# Fitting an antibody around a histidine on an antitoxin domain

A histidine sits at the end of a helix near the C-terminus of our target, the antitoxin Xre/MbcA/ParS-like toxin-binding domain-containing protein of Marinobacter psychrophilus. An antibody Fv is modelled over this histidine and the neighboring helices and loops. All the structures and binding effects that follow are computed, and none has been measured.

Target sequence: MKQPDKTLGELQADLVAASQQLFEGDLGAADAWLNRPLRAIGYERPVDCMESAESVRKMLDVIGRLEHGVFN

Starting antibody: VH: QVQLQQPGTELVNPGASLKMSCKTSGYTITSHSTHWVKQTPGQGLEWIGAIDAKKNETSYSQKFKGKATLTTDTSSSTAYMQLSSLTSEDSAVYYCARAGFFSFQYWGQGTSVTVSS VL: QIVLTQSPSSLAVSVGEKVTLSCKSSQSLLDEILDEILLAWYQQKSGRSPKLLLHWVSTRASGVPDRFTGSGSGTDFTLTISSVKAEDLAVYYCQQSVEMPLTFGGGTKLEIK

Numbering runs sequentially along each chain. Antibody residues are marked heavy or light, and unmarked residues, such as that histidine, H68, belong to the target. Each step modifies the current lead and is compared with it.

## The loops around H68, L66 and R65

What do heavy S31H, F101Y and F102E do together?

Result: Predicted affinity falls. In the starting design, heavy S31 hydrogen-bonds to H68 through its backbone, heavy F101 rests against L22, F23 and L66, and heavy F102 covers R65, L66 and G69. The variant has no reliable pose, but polar groups may suit these largely greasy surfaces poorly.

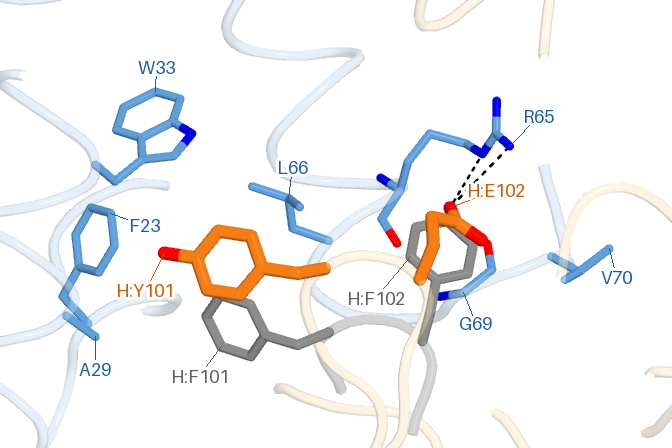
Heavy F101Y and F102E near F23, R65, L66 and G69, with old side chains gray, new ones orange and target residues blue. These views use one predicted model apiece and draw its polar contacts as dashes; the discussion ignores those that don't recur across predictions.

How does heavy S33T fare alongside heavy F101Y?

Result: Binding is predicted to weaken sharply. Heavy S33 hydrogen-bonds to the E67 backbone and to H68, where threonine's extra methyl could crowd it. The variant cannot be placed with confidence, so neither substitution can be singled out.

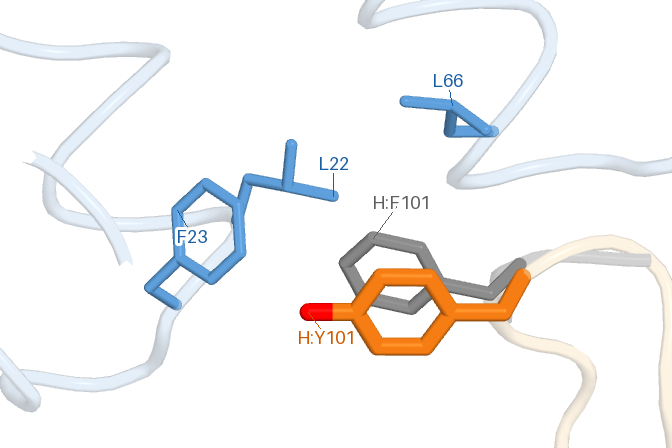
Heavy F101Y, laid onto the earlier design's pose, beside L22, F23 and L66.

What about light I33V with light D35N?

Result: The pair comes out behind in the prediction. In CDR-L1, light I33 leans on R65, while light D35 meets R39 and hydrogen-bonds to Y43. The substitutions remove a carbon and a negative charge near these arginines, but an uncertain pose leaves the cause open.

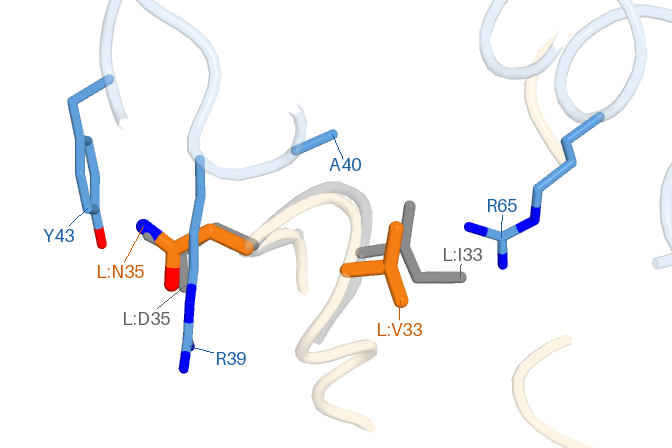
Light I33V and D35N with R39, A40, Y43 and R65.

What happens with heavy S31V alone?

Result: Predicted affinity rises, and this becomes the current lead. Valine keeps the backbone hydrogen bond to H68 and adds contact with Q21 and E67. Its compact, branched side chain probably covers surface that serine leaves open, although light L102 loses touch with V70.

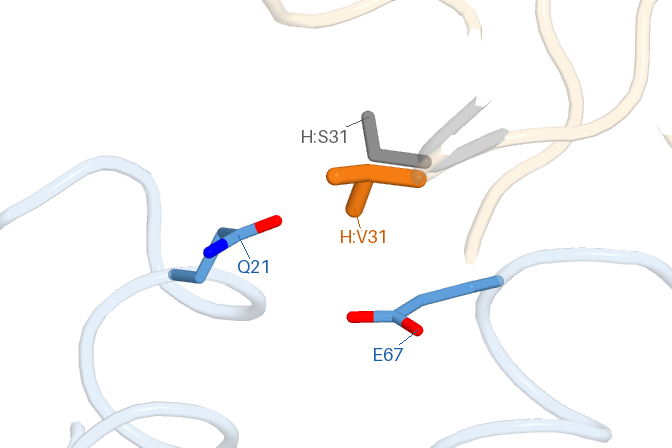
Heavy S31V next to Q21 and E67.

How do heavy H32D, S59T and A99G work as a set?

Result: The trio lands far behind in the prediction. The original residues touch E67, F71 and H68, respectively. Aspartate could repel E67, and glycine gives up a methyl beside H68, but without a trustworthy pose these remain guesses.

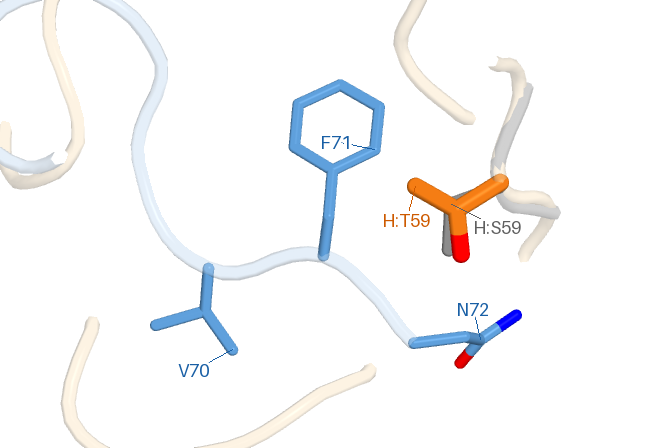
Heavy S59T, laid onto the earlier design's pose, near V70, F71 and N72.

## CDR-L1 and its neighbors across the site

What if light I33Y accompanies light D35N?

Result: Predicted affinity drops steeply. Tyrosine keeps the R65 contact, reaches A40 and V62, and hydrogen-bonds to D61. Light N35 stays against R39 but lacks the bond to Y43. Elsewhere, light L34 leaves L66 and contacts around V70 and F71 reshuffle, so the local gains may come at a cost to the overall fit.

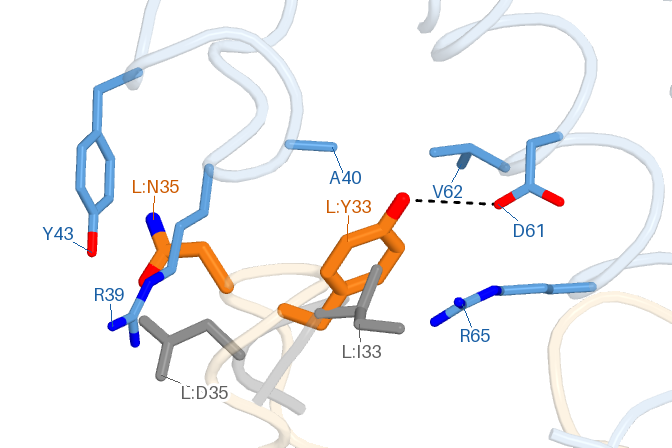
Light I33Y and D35N among R39, A40, Y43, D61, V62 and R65.

What is the effect of heavy D52E plus light L34I?

Result: These are predicted to weaken binding greatly. Heavy D52 lies against H68 and F71, and light L34 against L66. A longer acid or a shifted branch might disturb either fit, though the model offers no dependable pose to check.

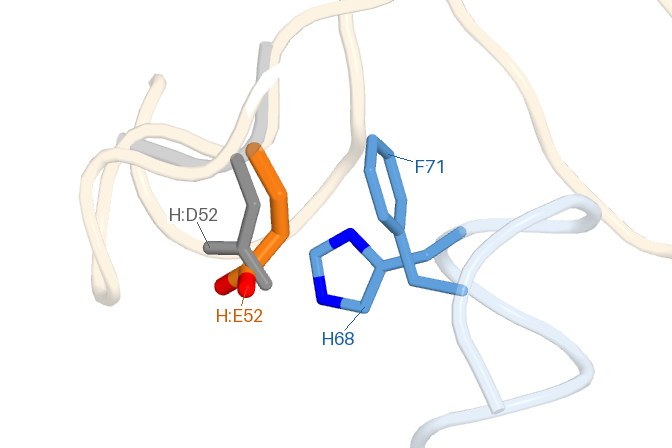
Heavy D52E beside H68 and F71.

What does light I33Y do by itself?

Result: It comes out behind in the prediction, by less than it does with light D35N. Tyrosine again adds V62 and the hydrogen bond to D61, while heavy F102 loses V70 and light M100 loses F71. Extra contacts at one position do not guarantee a better interface.

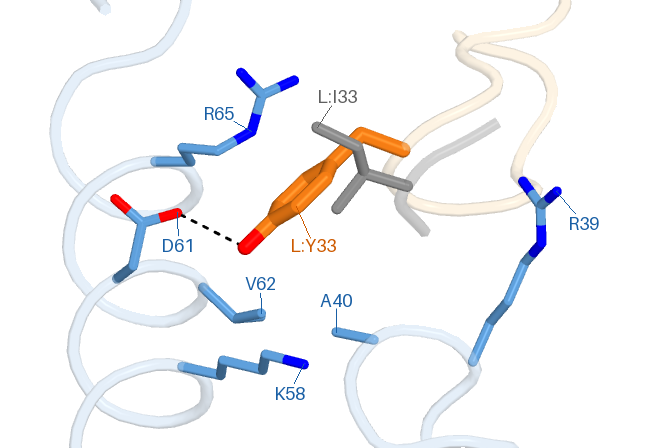
Light I33Y near D61, V62 and R65.

And heavy A99F together with light I33Y and D35N?

Result: The combination is predicted to strengthen binding, and all three substitutions enter the current lead. Heavy A99 touches only H68, whereas phenylalanine spreads across L66, E67, H68 and G69. The light pair makes the same contacts as when it fares badly alone, so heavy A99F accounts for the turnaround, probably by filling space at the helix end.

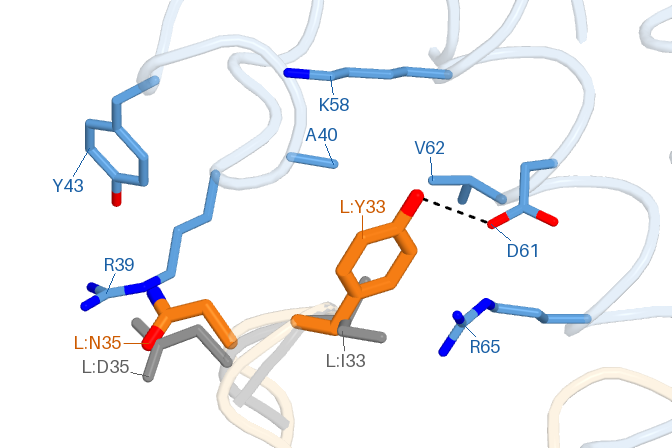
Light I33Y and D35N with R39, A40, Y43, D61, V62 and R65.

## The F71 face and the E24 edge

How does heavy A50Y fare?

Result: Predicted affinity falls a long way. Like alanine, tyrosine contacts F71, but heavy S33, D52 and S59 all lose their hold on that ring as heavy H35 and F99 pick it up. The bulkier side chain seems to push F71 out of its seat.

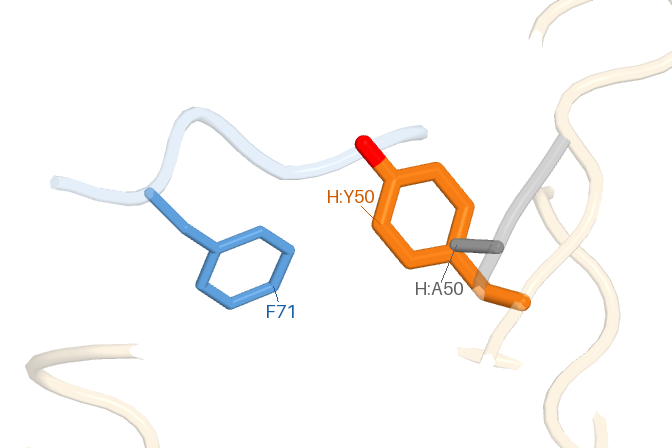
Heavy A50Y against F71.

What follows from heavy H32F and D52N?

Result: This pair comes out ahead in the prediction and is carried forward. Heavy F32 keeps histidine's E67 contact and extends to L22 and E24. Heavy N52 touches H68 and F71 and hydrogen-bonds to H68, just as aspartate does, and light N35 gains a bond to Y43. The ring's wider coverage is a plausible explanation, but the two substitutions are not tested separately.

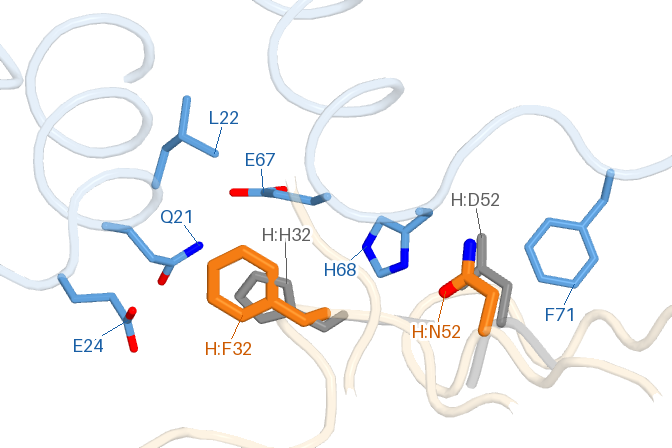
Heavy H32F and D52N with L22, E24, E67, H68 and F71.

## CDR-H3 along the helix end

What do heavy F101L and light E36N change?

Result: Binding is predicted to be much weaker. Leucine retains the contacts with L22, F23 and L66 and the backbone bond to L66, though it may fill the patch less fully. Light N36 only grazes R36, where glutamate forms a salt bridge. Either substitution could be responsible.

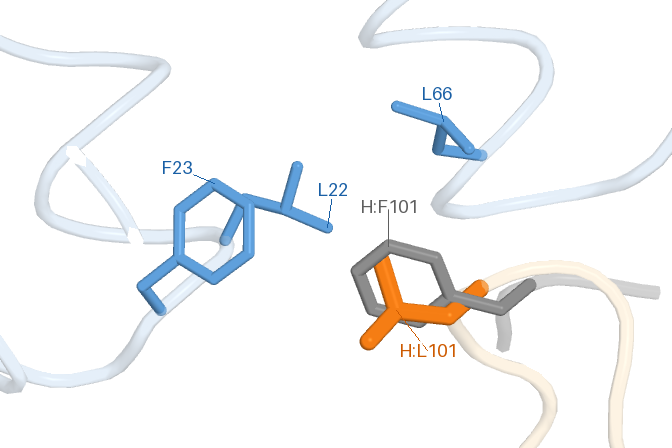
Heavy F101L against L22, F23 and L66.

What about heavy F102W?

Result: It finishes well behind in the prediction. Tryptophan keeps R65 and G69 but trades L66 for V70 and F71, and light N35 loses its bond to Y43. The larger ring apparently cannot settle where phenylalanine does.

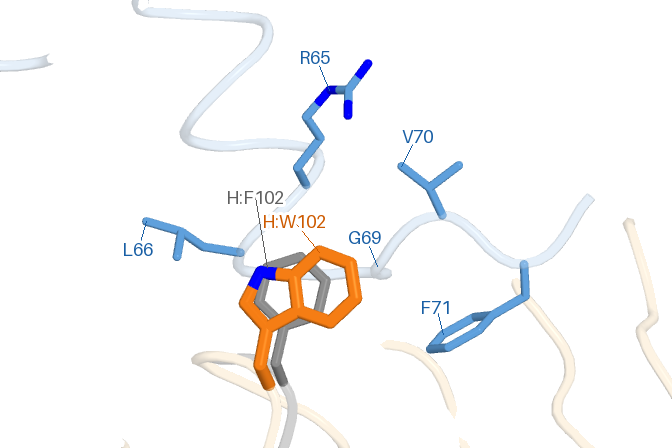
Heavy F102W among R65, L66, G69, V70 and F71.

How do heavy S33Y and F99L perform together?

Result: Predicted affinity plunges. Tyrosine reaches the N72 backbone but gives up serine's hydrogen bonds to E67 and H68, and heavy V31 and N52 lose their bonds to H68 too. Leucine merely brushes E67 and G69, leaving H68. Together they appear to dismantle the hold on the histidine.

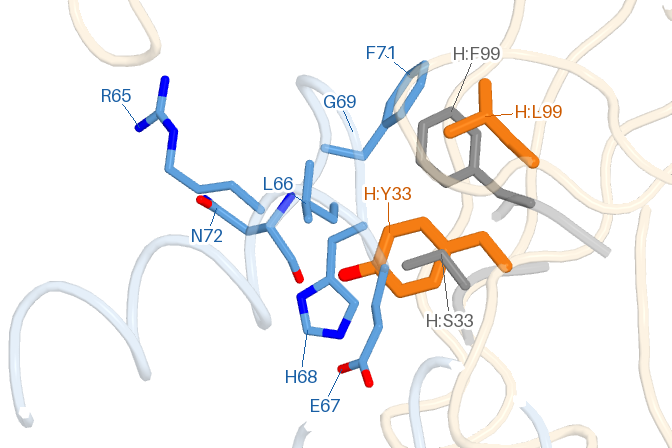
Heavy S33Y and F99L around E67, H68, G69, F71 and N72.

## Polar contacts at Y43, E24 and H68

What happens on reverting with light N35D?

Result: Predicted affinity is essentially unchanged, and the current lead keeps asparagine. Both residues touch R39 and hydrogen-bond to Y43, with aspartate also resting against Y43. The charge seems to matter little in this setting.

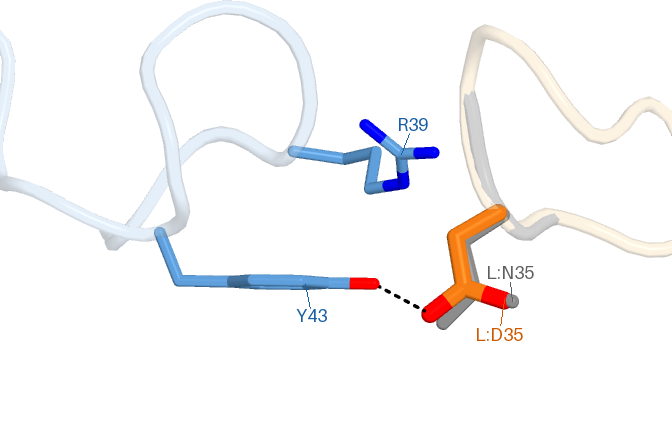
Light N35D beside R39 and Y43.

What does heavy F32K do?

Result: The prediction is about level, so phenylalanine stays. Lysine still touches E67 and replaces the ring's other contacts with a salt bridge to E24 and a hydrogen bond to the L22 backbone. These may roughly offset the lost packing and the loosened light-chain contacts with A40, V62 and Y43.

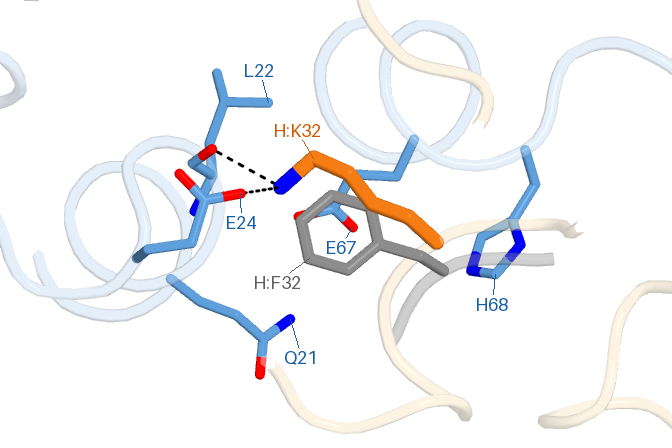
Heavy F32K near L22, E24 and E67.

How does heavy V31R combine with heavy N52Y?

Result: Binding is predicted to weaken considerably. Arginine still meets Q21, and tyrosine still meets H68 and F71, but both positions lose their hydrogen bonds to H68. Heavy S33's bonds to it are disrupted as well, suggesting that the added bulk unsettles this network.

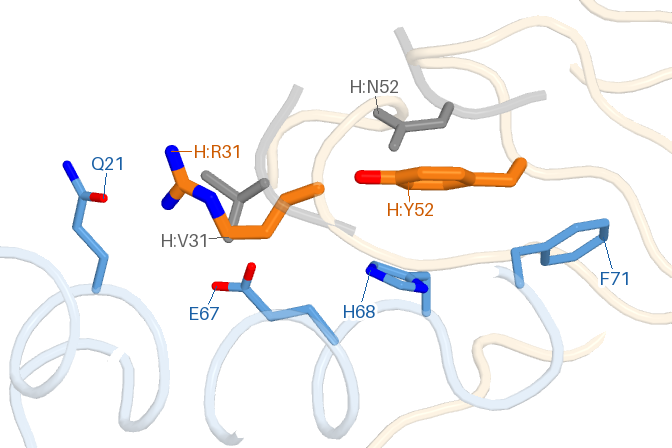
Heavy V31R and N52Y with Q21, E67, H68 and F71.

## What this target wants

The best design carries heavy S31V, H32F, D52N and A99F with light I33Y and D35N. It comes out far ahead of the start in the prediction, with a confidently modelled interface.

Final antibody: VH: QVQLQQPGTELVNPGASLKMSCKTSGYTITVFSTHWVKQTPGQGLEWIGAINAKKNETSYSQKFKGKATLTTDTSSSTAYMQLSSLTSEDSAVYYCARFGFFSFQYWGQGTSVTVSS VL: QIVLTQSPSSLAVSVGEKVTLSCKSSQSLLDEYLNEILLAWYQQKSGRSPKLLLHWVSTRASGVPDRFTGSGSGTDFTLTISSVKAEDLAVYYCQQSVEMPLTFGGGTKLEIK

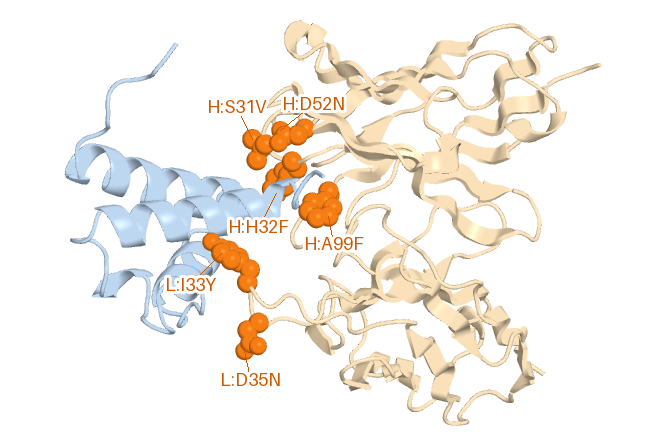
The final complex, with the target pale blue, the antibody pale orange and side chains that differ from the start as orange spheres.

The predictions favor compact hydrogen-bonding partners around H68: serine at heavy 33, asparagine or aspartate at heavy 52, and the backbone of a valine at heavy 31. They favor phenylalanine at heavy 99, 101 and 102, covering the helix end and the hydrophobic L22, F23 and L66 patch. Beside F71, a small residue at heavy 50 is preferred.

The edges look more flexible. Heavy 32 accepts phenylalanine or lysine near E24, and light 35 accepts asparagine or aspartate near Y43. The best design also keeps salt bridges from heavy R98 to E24 and from light E36 to R36. Tyrosine at light 33 reaches D61, but comes out ahead only in the company of heavy F99.

The predictions argue against tyrosine at heavy 50, tryptophan at heavy 102, and combinations that break the hydrogen bonds to H68, even when they add contacts elsewhere.